# Two Helices on a Helical Groove: Reading a Binder Interface Edit by Edit

The target is an HTH crp-type domain-containing protein from Negativicutes, and the binder is a small designed protein of 88 residues. Crp-type domains are best known from transcription regulators that bind DNA.

Target sequence: MDQEALIREMMSIPGKVISLHDGAYLFREGTSARYFYIVRSGHIFIVKYGESGRVLALRLATRGSIIGELPIYEEEPTYIFSAVARSAAEVYAIEFPVLQAYLEKHPHLSIALLKLIGMHMRKQHLKFRDLVLYGKKGALYSTLIRLANSYGMETEEGVLISVPLTNQELANYSASARESLNRMLADLKKTGVIAMRGHLILIKDIDFLKNEIHCENCGREICNIE

Starting binder sequence: MKDEEKEKKEFFDPPMALYFKLVKILEKADDSDDDDDEKQKIVFRLLLIALRLIAAINQAIADFADDDDDDDDDDGFLFAFFDDDDDD

Folding the sequences together gives this model.
């Protein structure tokens, strides 16, 4: 099932459209978990806040992404992460009992969702593995590779990442303090692995990044930022 | 790849392989003319389990990231902080 067909079929399930401005929360950690979401437009970070106010970015959901790391195994499930719009965004929200009733009668959609959610689970599994094996530096390298696969444009000089992520956002993805991230980026720039083109990162030597984390060259459906 | 790293990777891979094997079995059963309500309930239960597993993996990432910052002097992290200065 292609992305547009998935979005169209999800929209046929009773639910509601939610519009979010930049910086608005779709949901906050600790609030009641009632909805399964599909992103129709824009970008939504899934994040965890630490006690010191540090932010860990777990994924960046875009059009066609499913949101709802769902705590439905408890009598009063609550979200354990927050979802916040990075840009103006729109999602379609479906209550779980309504989704269940629909899927029981639409097995092709059930299989499509299992495949989509399975790919997302594999992405998060690999993110965890990379962090465990290679630390914060490896997490940054993995993040840069995933950004290149998601938003990269081939140029004569290398792969240009077409989405301008701030250094703070990169730090959040890499589980790093901003100052530590800035030094790692400076080192990569000094050695010619990356360069800046305006606000965008140009990856000049992606093989260096891949070699440092022993990248297995997973397909773009897995090795992406989402 | 170091033996230690290979062992950790192999520890994490079997649950993903099992998940996709189950999806393949369910997809094959769905291609039959059997419209069994019990099959669809099993498919929905697997969907919920997958969503819970994603949440658990994400929680493990968050826990490890916090612990790694507090207790780990990873050469890459410390290298970025301290390579520019010789304060001794």
């Amino acid at each position: 099932m292609d992305q547009e067909a998935l979005i169209r079929e999800m929209m046929s399930i009773p639910g509601k459209v939610i519009s979010l401005h930049d910086g608005a929360y779709l949901f906050r950690e600790g609030t009641s978990a009632r909805y399964f979401y599909i992103v129709r437009s824009g970008h939504i970070f899934i994040v965890k806040y630490g006690e010191s106010g540090r932010v860990l970015a777990l994924r960046l959901a875009t059009r066609g992404s499913i949101i709802g790391e769902l705590p439905i195994y408890e009598e009063e499930p609550t979200y354990i992460f927050s979802a916040v719009a990075r840009s103006a965004a729109e999602v379609y929200a479906i209550e779980f009992p309504v989704l269940q009733a629909y899927l029981e009668k639409h097995p092709h959609l059930s299989i499509a969702l299992l495949k989509l959610i399975g790919m997302h689970m594999r992405k998060q599994h690999l993110k965890f593995r990379d962090l465990v094996l290679y630390g914060k530096k490896g997490a940054l390298y993995s993040t840069l590779i995933r950004l290149a696969n998601s938003y990269g444009m081939e140029t004569e000089e290398g792969v240009l990442i077409s989405v301008p992520l701030t250094n703070q956002e990169l730090a959040n993805y890499s589980a790093s303090a901003r100052e530590s991230l800035n030094r790692m980026l400076a080192d990569l720039k000094k050695t010619g692995v990356i360069a800046m083109r305006g606000h965008l990162i140009l990856i000049k030597d992606i093989d260096f990044l891949k070699n440092e984390i022993h990248c297995e060259n997973c397909g773009r459906e897995i090795c992406n930022i989402e | 790849m170091k033996d230690e790293e290979k062992e950790k990777k192999e520890f994490f891979d079997p649950p993903m392989a099992l998940y996709f094997k189950l999806v393949k079995i369910l997809e094959k059963a769905d291609d039959s003319d059997d419209d069994d309500d019990e099959k669809q309930k099993i498919v929905f239960r697997l969907l919920l389990i997958a969503l819970r597993l994603i949440a658990a993996i994400n929680q493990a990432i968050a826990d490890f990231a916090d612990d790694d910052d507090d207790d780990d002097d990873d050469d890459g992290f410390l290298f970025a902080f301290f390579d520019d200065d010789d304060d001794d």

The structures and the changes in binding described here were all computed by a model; none was measured in an experiment.

## The site

Two binder helices lay across the target. Helix 1 ran past target residues I111, L114, M121, H125 and F128. Helix 2 covered L99, L103, L114 and I117, then reached L58, F81 and Q124. Most of this surface was apolar, but charged target residues bordered it, among them E69, E104, K115, R129 and K136.

Below, "the parent sequence" means the best design so far. Each design was built on it and compared with it.

## Around L114 and K115

The first design carried V43->M. V43, on helix 2 of the binder, touched S110 and L114 of the target. If you make this replacement, predicted binding to the target goes up, and M43 became part of the parent sequence. M43 kept both contacts and added I111. A likely reason is that methionine's longer apolar side chain covers more of this greasy surface.

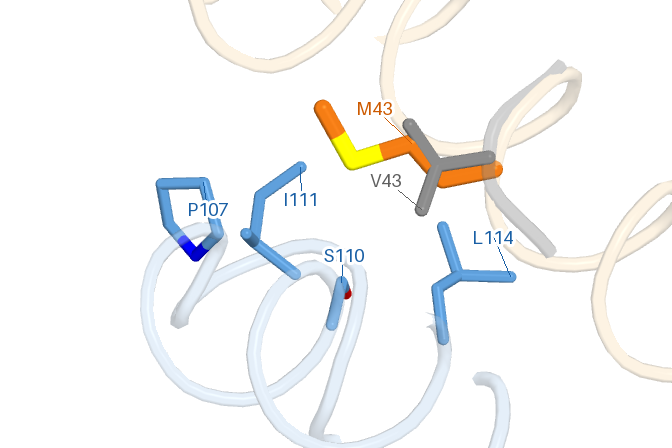
Close-up of V43->M, with the old side chain in gray, the new one in orange and target residues P107, S110, I111 and L114 in blue. These views use one predicted model apiece and draw its polar contacts as dashes; only those that persist from model to model count as bonds in the text.

The next design combined F20->D/E27->D, both on helix 1. F20 rested on the target's G118, while E27 touched I111 and formed a salt bridge with K115. Predicted binding was what was examined for this variant, and the result was a large loss relative to the parent sequence, which stayed as it was. The model could not place the variant reliably, so its new contacts are unknown. Putting a charge where an aromatic ring had been may have been costly, though the pair alone cannot prove it.

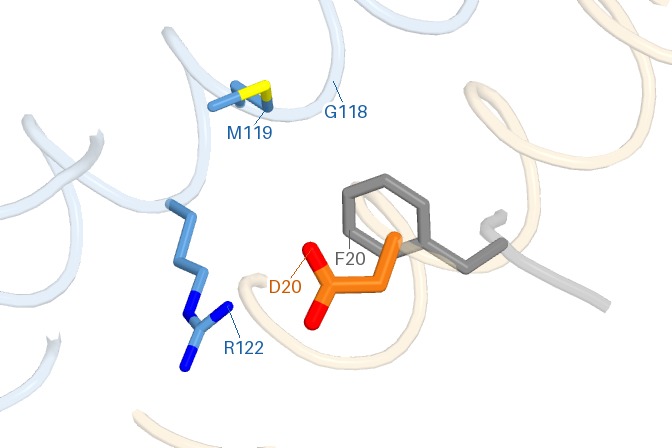
Close-up of F20->D, laid onto the earlier design's pose, with target residues G118, M119 and R122.

Y19->F/E27->D followed, again on helix 1. The side chain of Y19 hydrogen-bonded to the backbone of the target's L114 and touched L114, G118 and M121; E27 was as before. Against the target, the pair made for a better binder by prediction, and both replacements were carried forward. F19 lost the hydrogen bond but kept all three neighbors, and D27 kept its salt bridge with K115. Phenylalanine's less polar ring may suit L114 and M121 better, but the two effects were not separated.

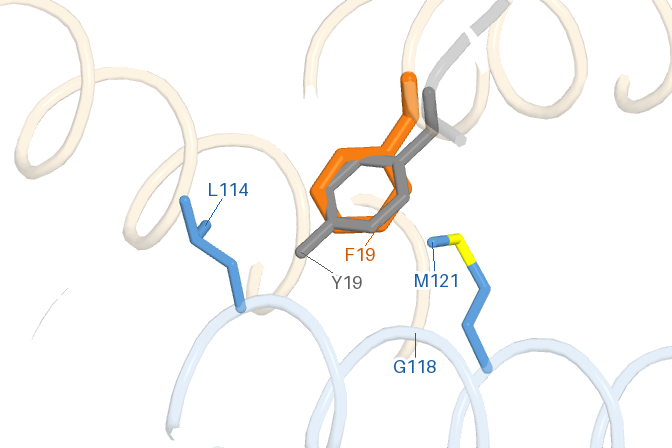
Close-up of Y19->F, with target residues L114, G118 and M121.

## From M121 across to L58 and Q100

M16->F/F44->T changed one residue on each helix. M16 touched M121, R122 and H125 of the target; F44 sat against L99, Q100 and L103. Carrying both, the binder was predicted to be far weaker than the parent sequence, which was kept. No reliable placement emerged, so the new contacts cannot be read. Threonine is smaller and more polar than phenylalanine and may have covered L99 and L103 poorly, but M16->F could equally be to blame.

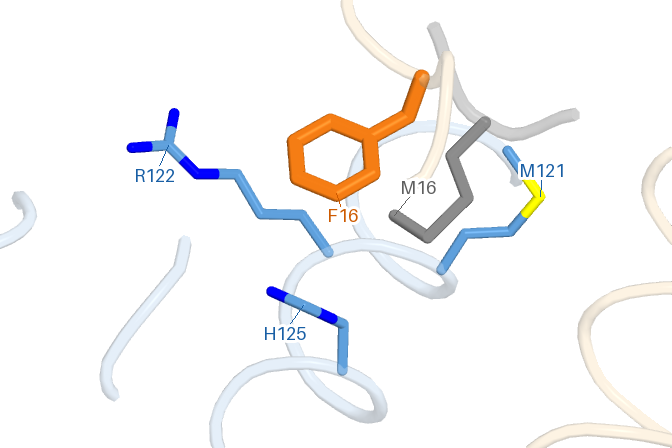
Close-up of M16->F, with target residues M121, R122 and H125.

R52->K/N58->Y came next, on helix 2. R52 touched the target's I72 and Y73. N58 lay against L58, F81 and Q124 and hydrogen-bonded to Q124. The predicted affinity of this variant, set against the parent sequence, came out far behind, and neither replacement was kept. K52 still reached Y73. Y58 kept its old neighbors and added E69, but its hydrogen bond now went to E69 instead of Q124. Losing the bond to Q124 may have mattered, although the contacts as a whole do not account for so large a drop.

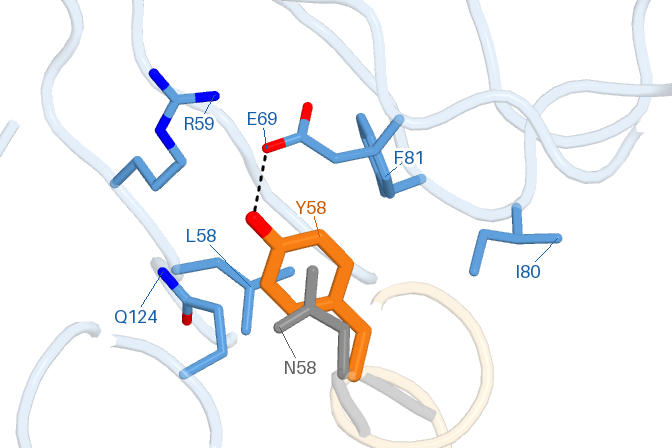
Close-up of N58->Y, with target residues L58, R59, E69, I80, F81 and Q124.

K41->D/F44->Y returned to the upper part of helix 2. K41 made only a slight contact with the target's E104, and F44 touched L99, Q100 and L103. The predicted effect on binding, judged against the parent sequence, was neutral, so the parent stayed. D41 had no lasting contact. Y44 gave up L99, while its side chain gained a hydrogen bond to the backbone of F96. That bond may have offset the lost packing.

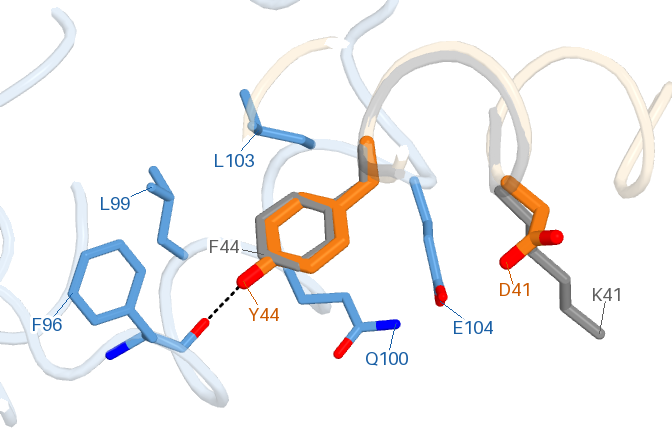
Close-up of F44->Y and K41->D, with target residues F96, L99, Q100, L103 and E104.

## The flanks of helix 1 and the spot at Q124

K9->V/D30->V changed residues near opposite ends of helix 1. In the parent sequence neither had a lasting contact, though in the starting design K9 had sat close to the like-charged R129 of the target and D30 had touched P107. If you make both replacements, binding is predicted to go up, and both joined the parent sequence. V9 now lay against H125, F128, R129 and V132, with its backbone hydrogen-bonded to H125, and V30 met P107, H108 and I111. Uncharged, apolar side chains probably suit these surfaces better, though the share owed to each is unknown.

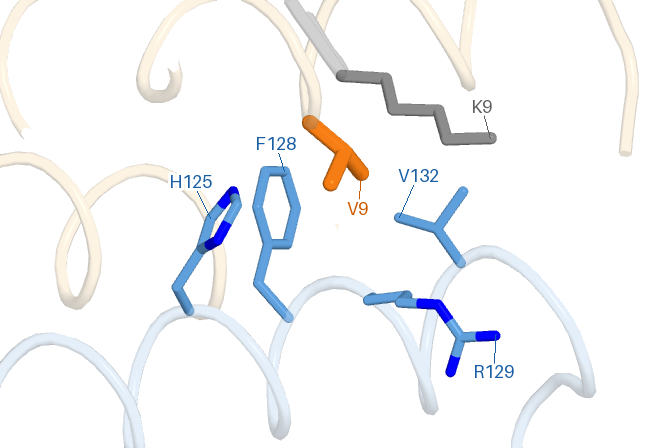
Close-up of K9->V, with target residues H125, F128, R129 and V132.

N58->R/A60->S went back to helix 2. N58 had the contacts described above, including its hydrogen bond to Q124, and A60 touched the target's F128. Predicted binding was examined for this variant too, and the result was a large loss relative to the parent sequence, which did not change. The model gave no dependable placement, so new contacts cannot be described. A long, charged arginine may fit poorly beside L58 and F81, but A60->S was not ruled out as a cause.

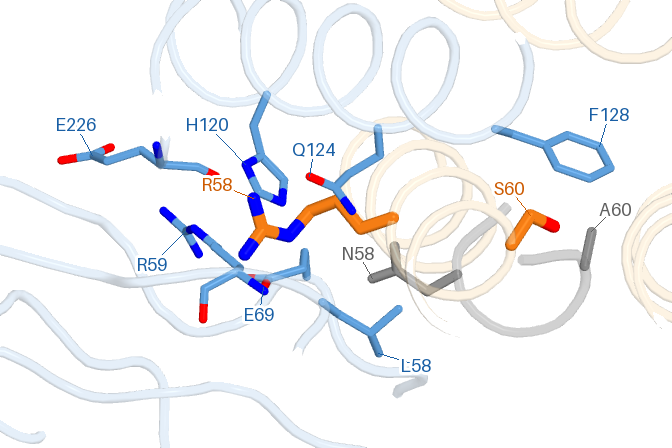
Close-up of N58->R and A60->S, laid onto the earlier design's pose, with target residues L58, R59, E69, H120, Q124, F128 and E226.

M1->N/N58->Q tested position 58 again, this time alongside the binder's first residue. M1 touched V132 and L133 of the target. Against the target, the pair made for an essentially unchanged binder, by prediction, and was not adopted. N1 lost its contacts. Q58 kept all of N58's, including the hydrogen bond to Q124, and added a contact and a hydrogen bond to E69. Glutamine carries the same amide group as asparagine, which may be why it was tolerated.

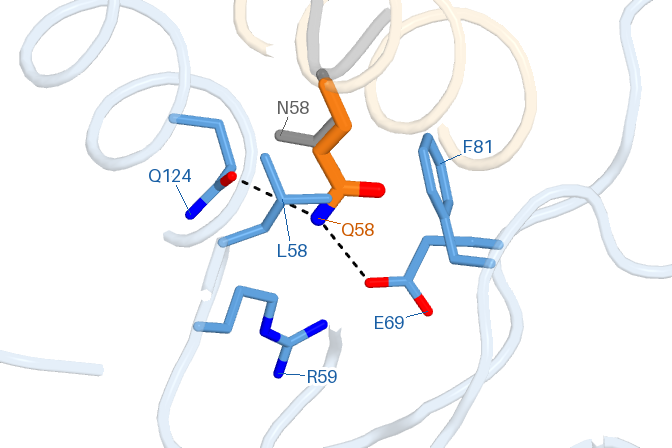
Close-up of N58->Q, with target residues L58, R59, E69, F81 and Q124.

## The middle of the two helices

M16->L/F44->Y paired two positions already seen. M16 touched M121, R122 and H125 of the target; F44 touched L99, Q100 and L103. Carrying both, the binder was predicted to be no different from the parent sequence, which remained in place. L16 kept M121 and H125 but lost R122. Y44 kept all its neighbors, and its side chain hydrogen-bonded to the backbone of F96. Leucine, like methionine, is apolar and not bulky, which may explain why it was accepted.

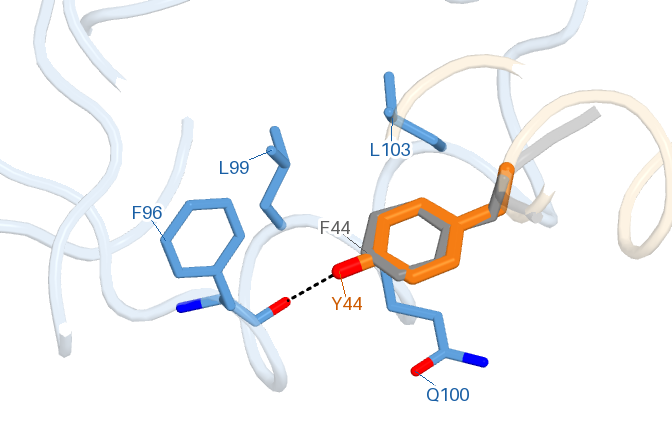
Close-up of F44->Y, with target residues F96, L99, Q100 and L103.

E5->A/A55->V touched both helices. E5 only grazed the target's V132, and A55 rested on L70. The predicted affinity, set against the parent sequence, came out even, and the parent was kept. A5 still grazed V132, while V55 added E69 and I80 to L70. The contacts do not show why this extra packing brought no gain.

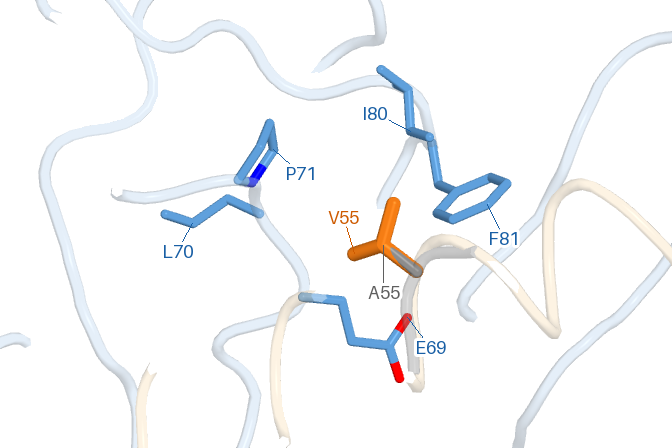
Close-up of A55->V, with target residues E69, L70, P71, I80 and F81.

L46->I was a single replacement on helix 2, where L46 lay against the target's L114. The predicted effect on binding, judged against the parent sequence, was neutral, and L46 stayed. I46 held the same contact, as might be expected from two apolar side chains of equal size.

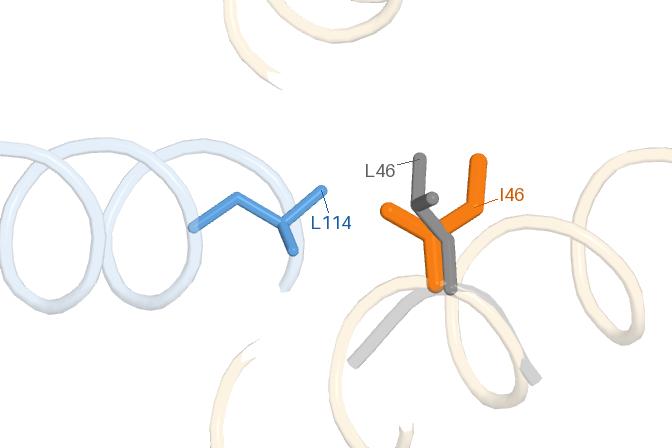
Close-up of L46->I, with target residue L114.

## The H125 end and the outer edge

F12->T was also made alone. F12, on helix 1, sat against H125 and F128 of the target. If you make this replacement, predicted binding goes down sharply, and F12 was retained. T12 kept only a slight contact with H125. Nearby, K8 lost F128, and V9 lost both its contact and its backbone hydrogen bond to H125. Threonine has no aromatic ring and far less apolar surface to offer these two residues, which probably explains the loss.

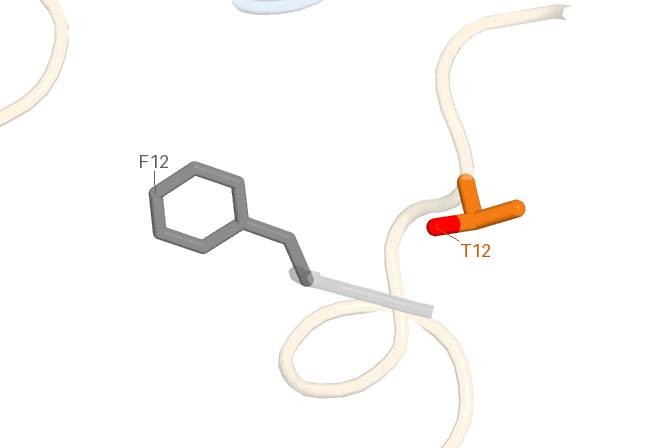
Close-up of F12->T, with the old binder laid onto the new pose and no target residue close enough to be drawn.

M16->W tested position 16 by itself, starting from the same contacts with M121, R122 and H125. Predicted binding was examined once more, and the result was a large loss relative to the parent sequence, so M16 stayed. W16 kept only R122, and V9 again lost its contact and hydrogen bond to H125, despite small gains by F20 and V23. Tryptophan's bulk was probably too much for this spot.

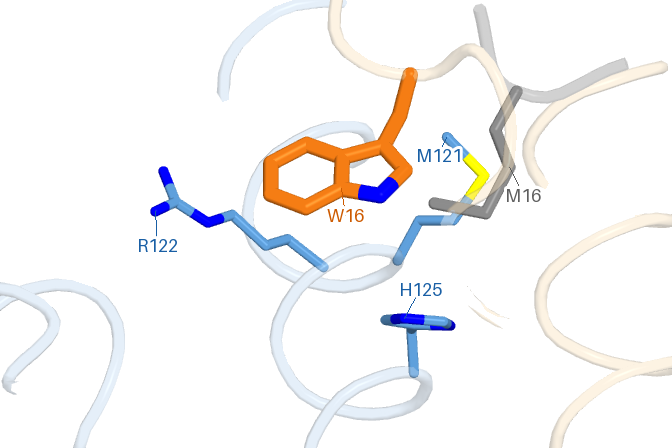
Close-up of M16->W, with target residues M121, R122 and H125.

E5->K reversed a charge at the start of helix 1, where E5 grazed the target's V132. Against the target, it made for a binder predicted to be about the same, and E5 was kept. K5 rested more fully on V132, and D69 gained a salt bridge with K136, but F64 lost F128. These mixed changes may have canceled out.

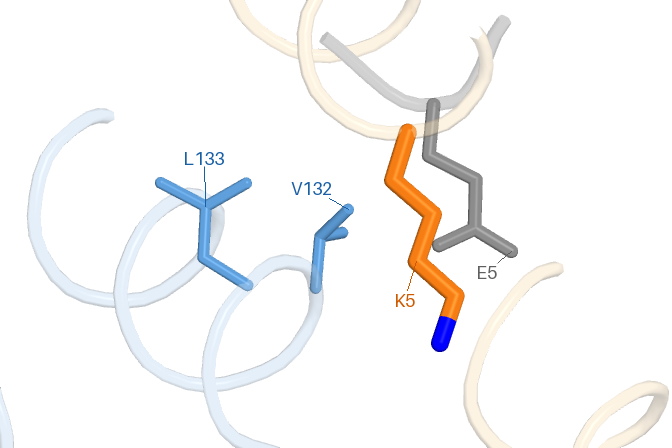
Close-up of E5->K, with target residues V132 and L133.

R52->D/A55->G altered two helix 2 residues. R52 made a slight contact with the target's I72, and A55 touched L70. Carrying both, the binder was predicted to be on a par with the parent sequence, which did not change. D52 sat against I72, while G55 only skimmed E69, I80 and F81. Neither residue had made much contact to begin with, which may be why so little was lost.

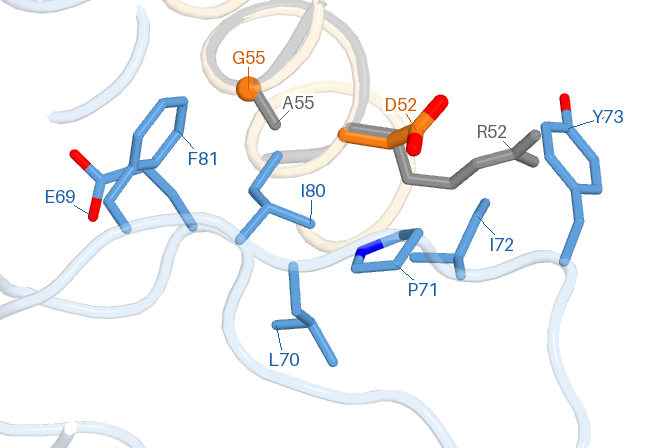
Close-up of R52->D and A55->G, with target residues E69, L70, P71, I72, Y73, I80 and F81.

D69->Y changed a loop residue that, in the parent sequence, made only a slight contact with the target's K136. The predicted affinity, set against the parent sequence, came out even, and D69 stayed. Y69 lay against R54 instead, so one modest edge contact may simply have replaced another.

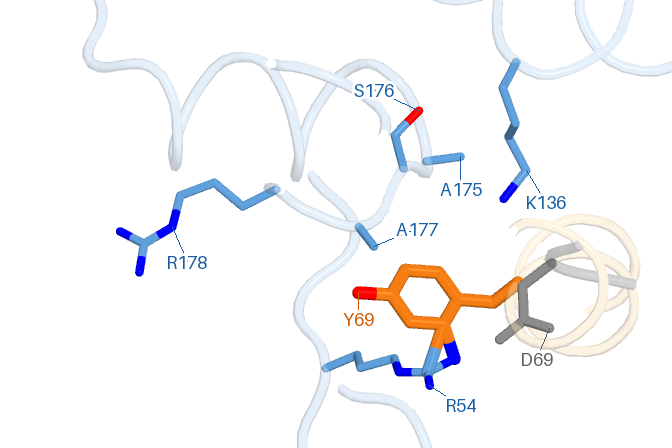
Close-up of D69->Y, with target residues R54, K136, A175, S176, A177 and R178.

## The best design

The best design was the parent sequence reached with K9->V/D30->V. It carried V43->M, Y19->F, E27->D, K9->V and D30->V, and was predicted to bind far better than the starting design.

Final binder sequence: MKDEEKEKVEFFDPPMALFFKLVKILDKAVDSDDDDDEKQKIMFRLLLIALRLIAAINQAIADFADDDDDDDDDDGFLFAFFDDDDDD

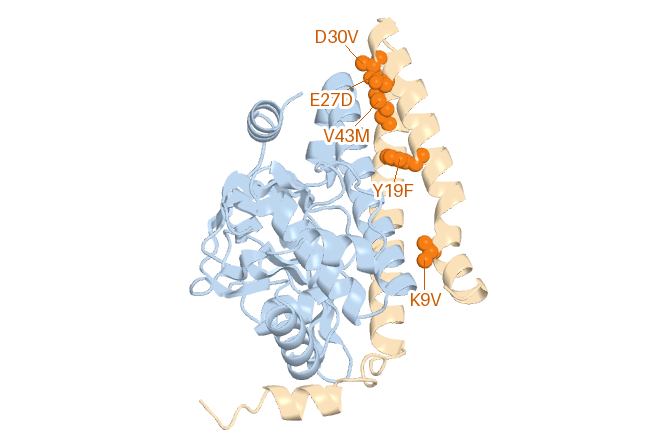
The whole final complex, with the target in pale blue, the binder in pale orange and the side chains that differ from the start as orange spheres.

## What this target wants from a binder

The predictions favor two helices that present a mostly apolar face to the target. The clearest single lessons are at positions 12, 16 and 43. Position 12 needs an aromatic side chain such as phenylalanine against H125 and F128, and threonine was a poor substitute. Position 16 suits methionine; leucine was tolerated in a pair, but tryptophan was not. At position 43, methionine was favored over valine beside I111 and L114.

Other lessons come from pairs and are less certain. Valines at 9 and 30 were favored together, as were F19 and D27, with D27 keeping a negative charge facing K115. Because E27->D was also part of that favored pair, the failure of F20->D/E27->D points toward the charge at position 20. Position 44 accepted phenylalanine or tyrosine, while threonine appeared only in a pair that failed. Position 58 seems to want an amide that can hydrogen-bond to Q124: glutamine was tolerated, but the pairs with tyrosine or arginine did badly.

Positions 5, 46 and 69 tolerated the changes tried, and 55 did so within pairs, so they offer less leverage. The main things to avoid are charge or lost aromatic surface in the apolar center, and excess bulk at position 16. More contacts alone are no guarantee, since N58->Y and A55->V both added some without any predicted gain.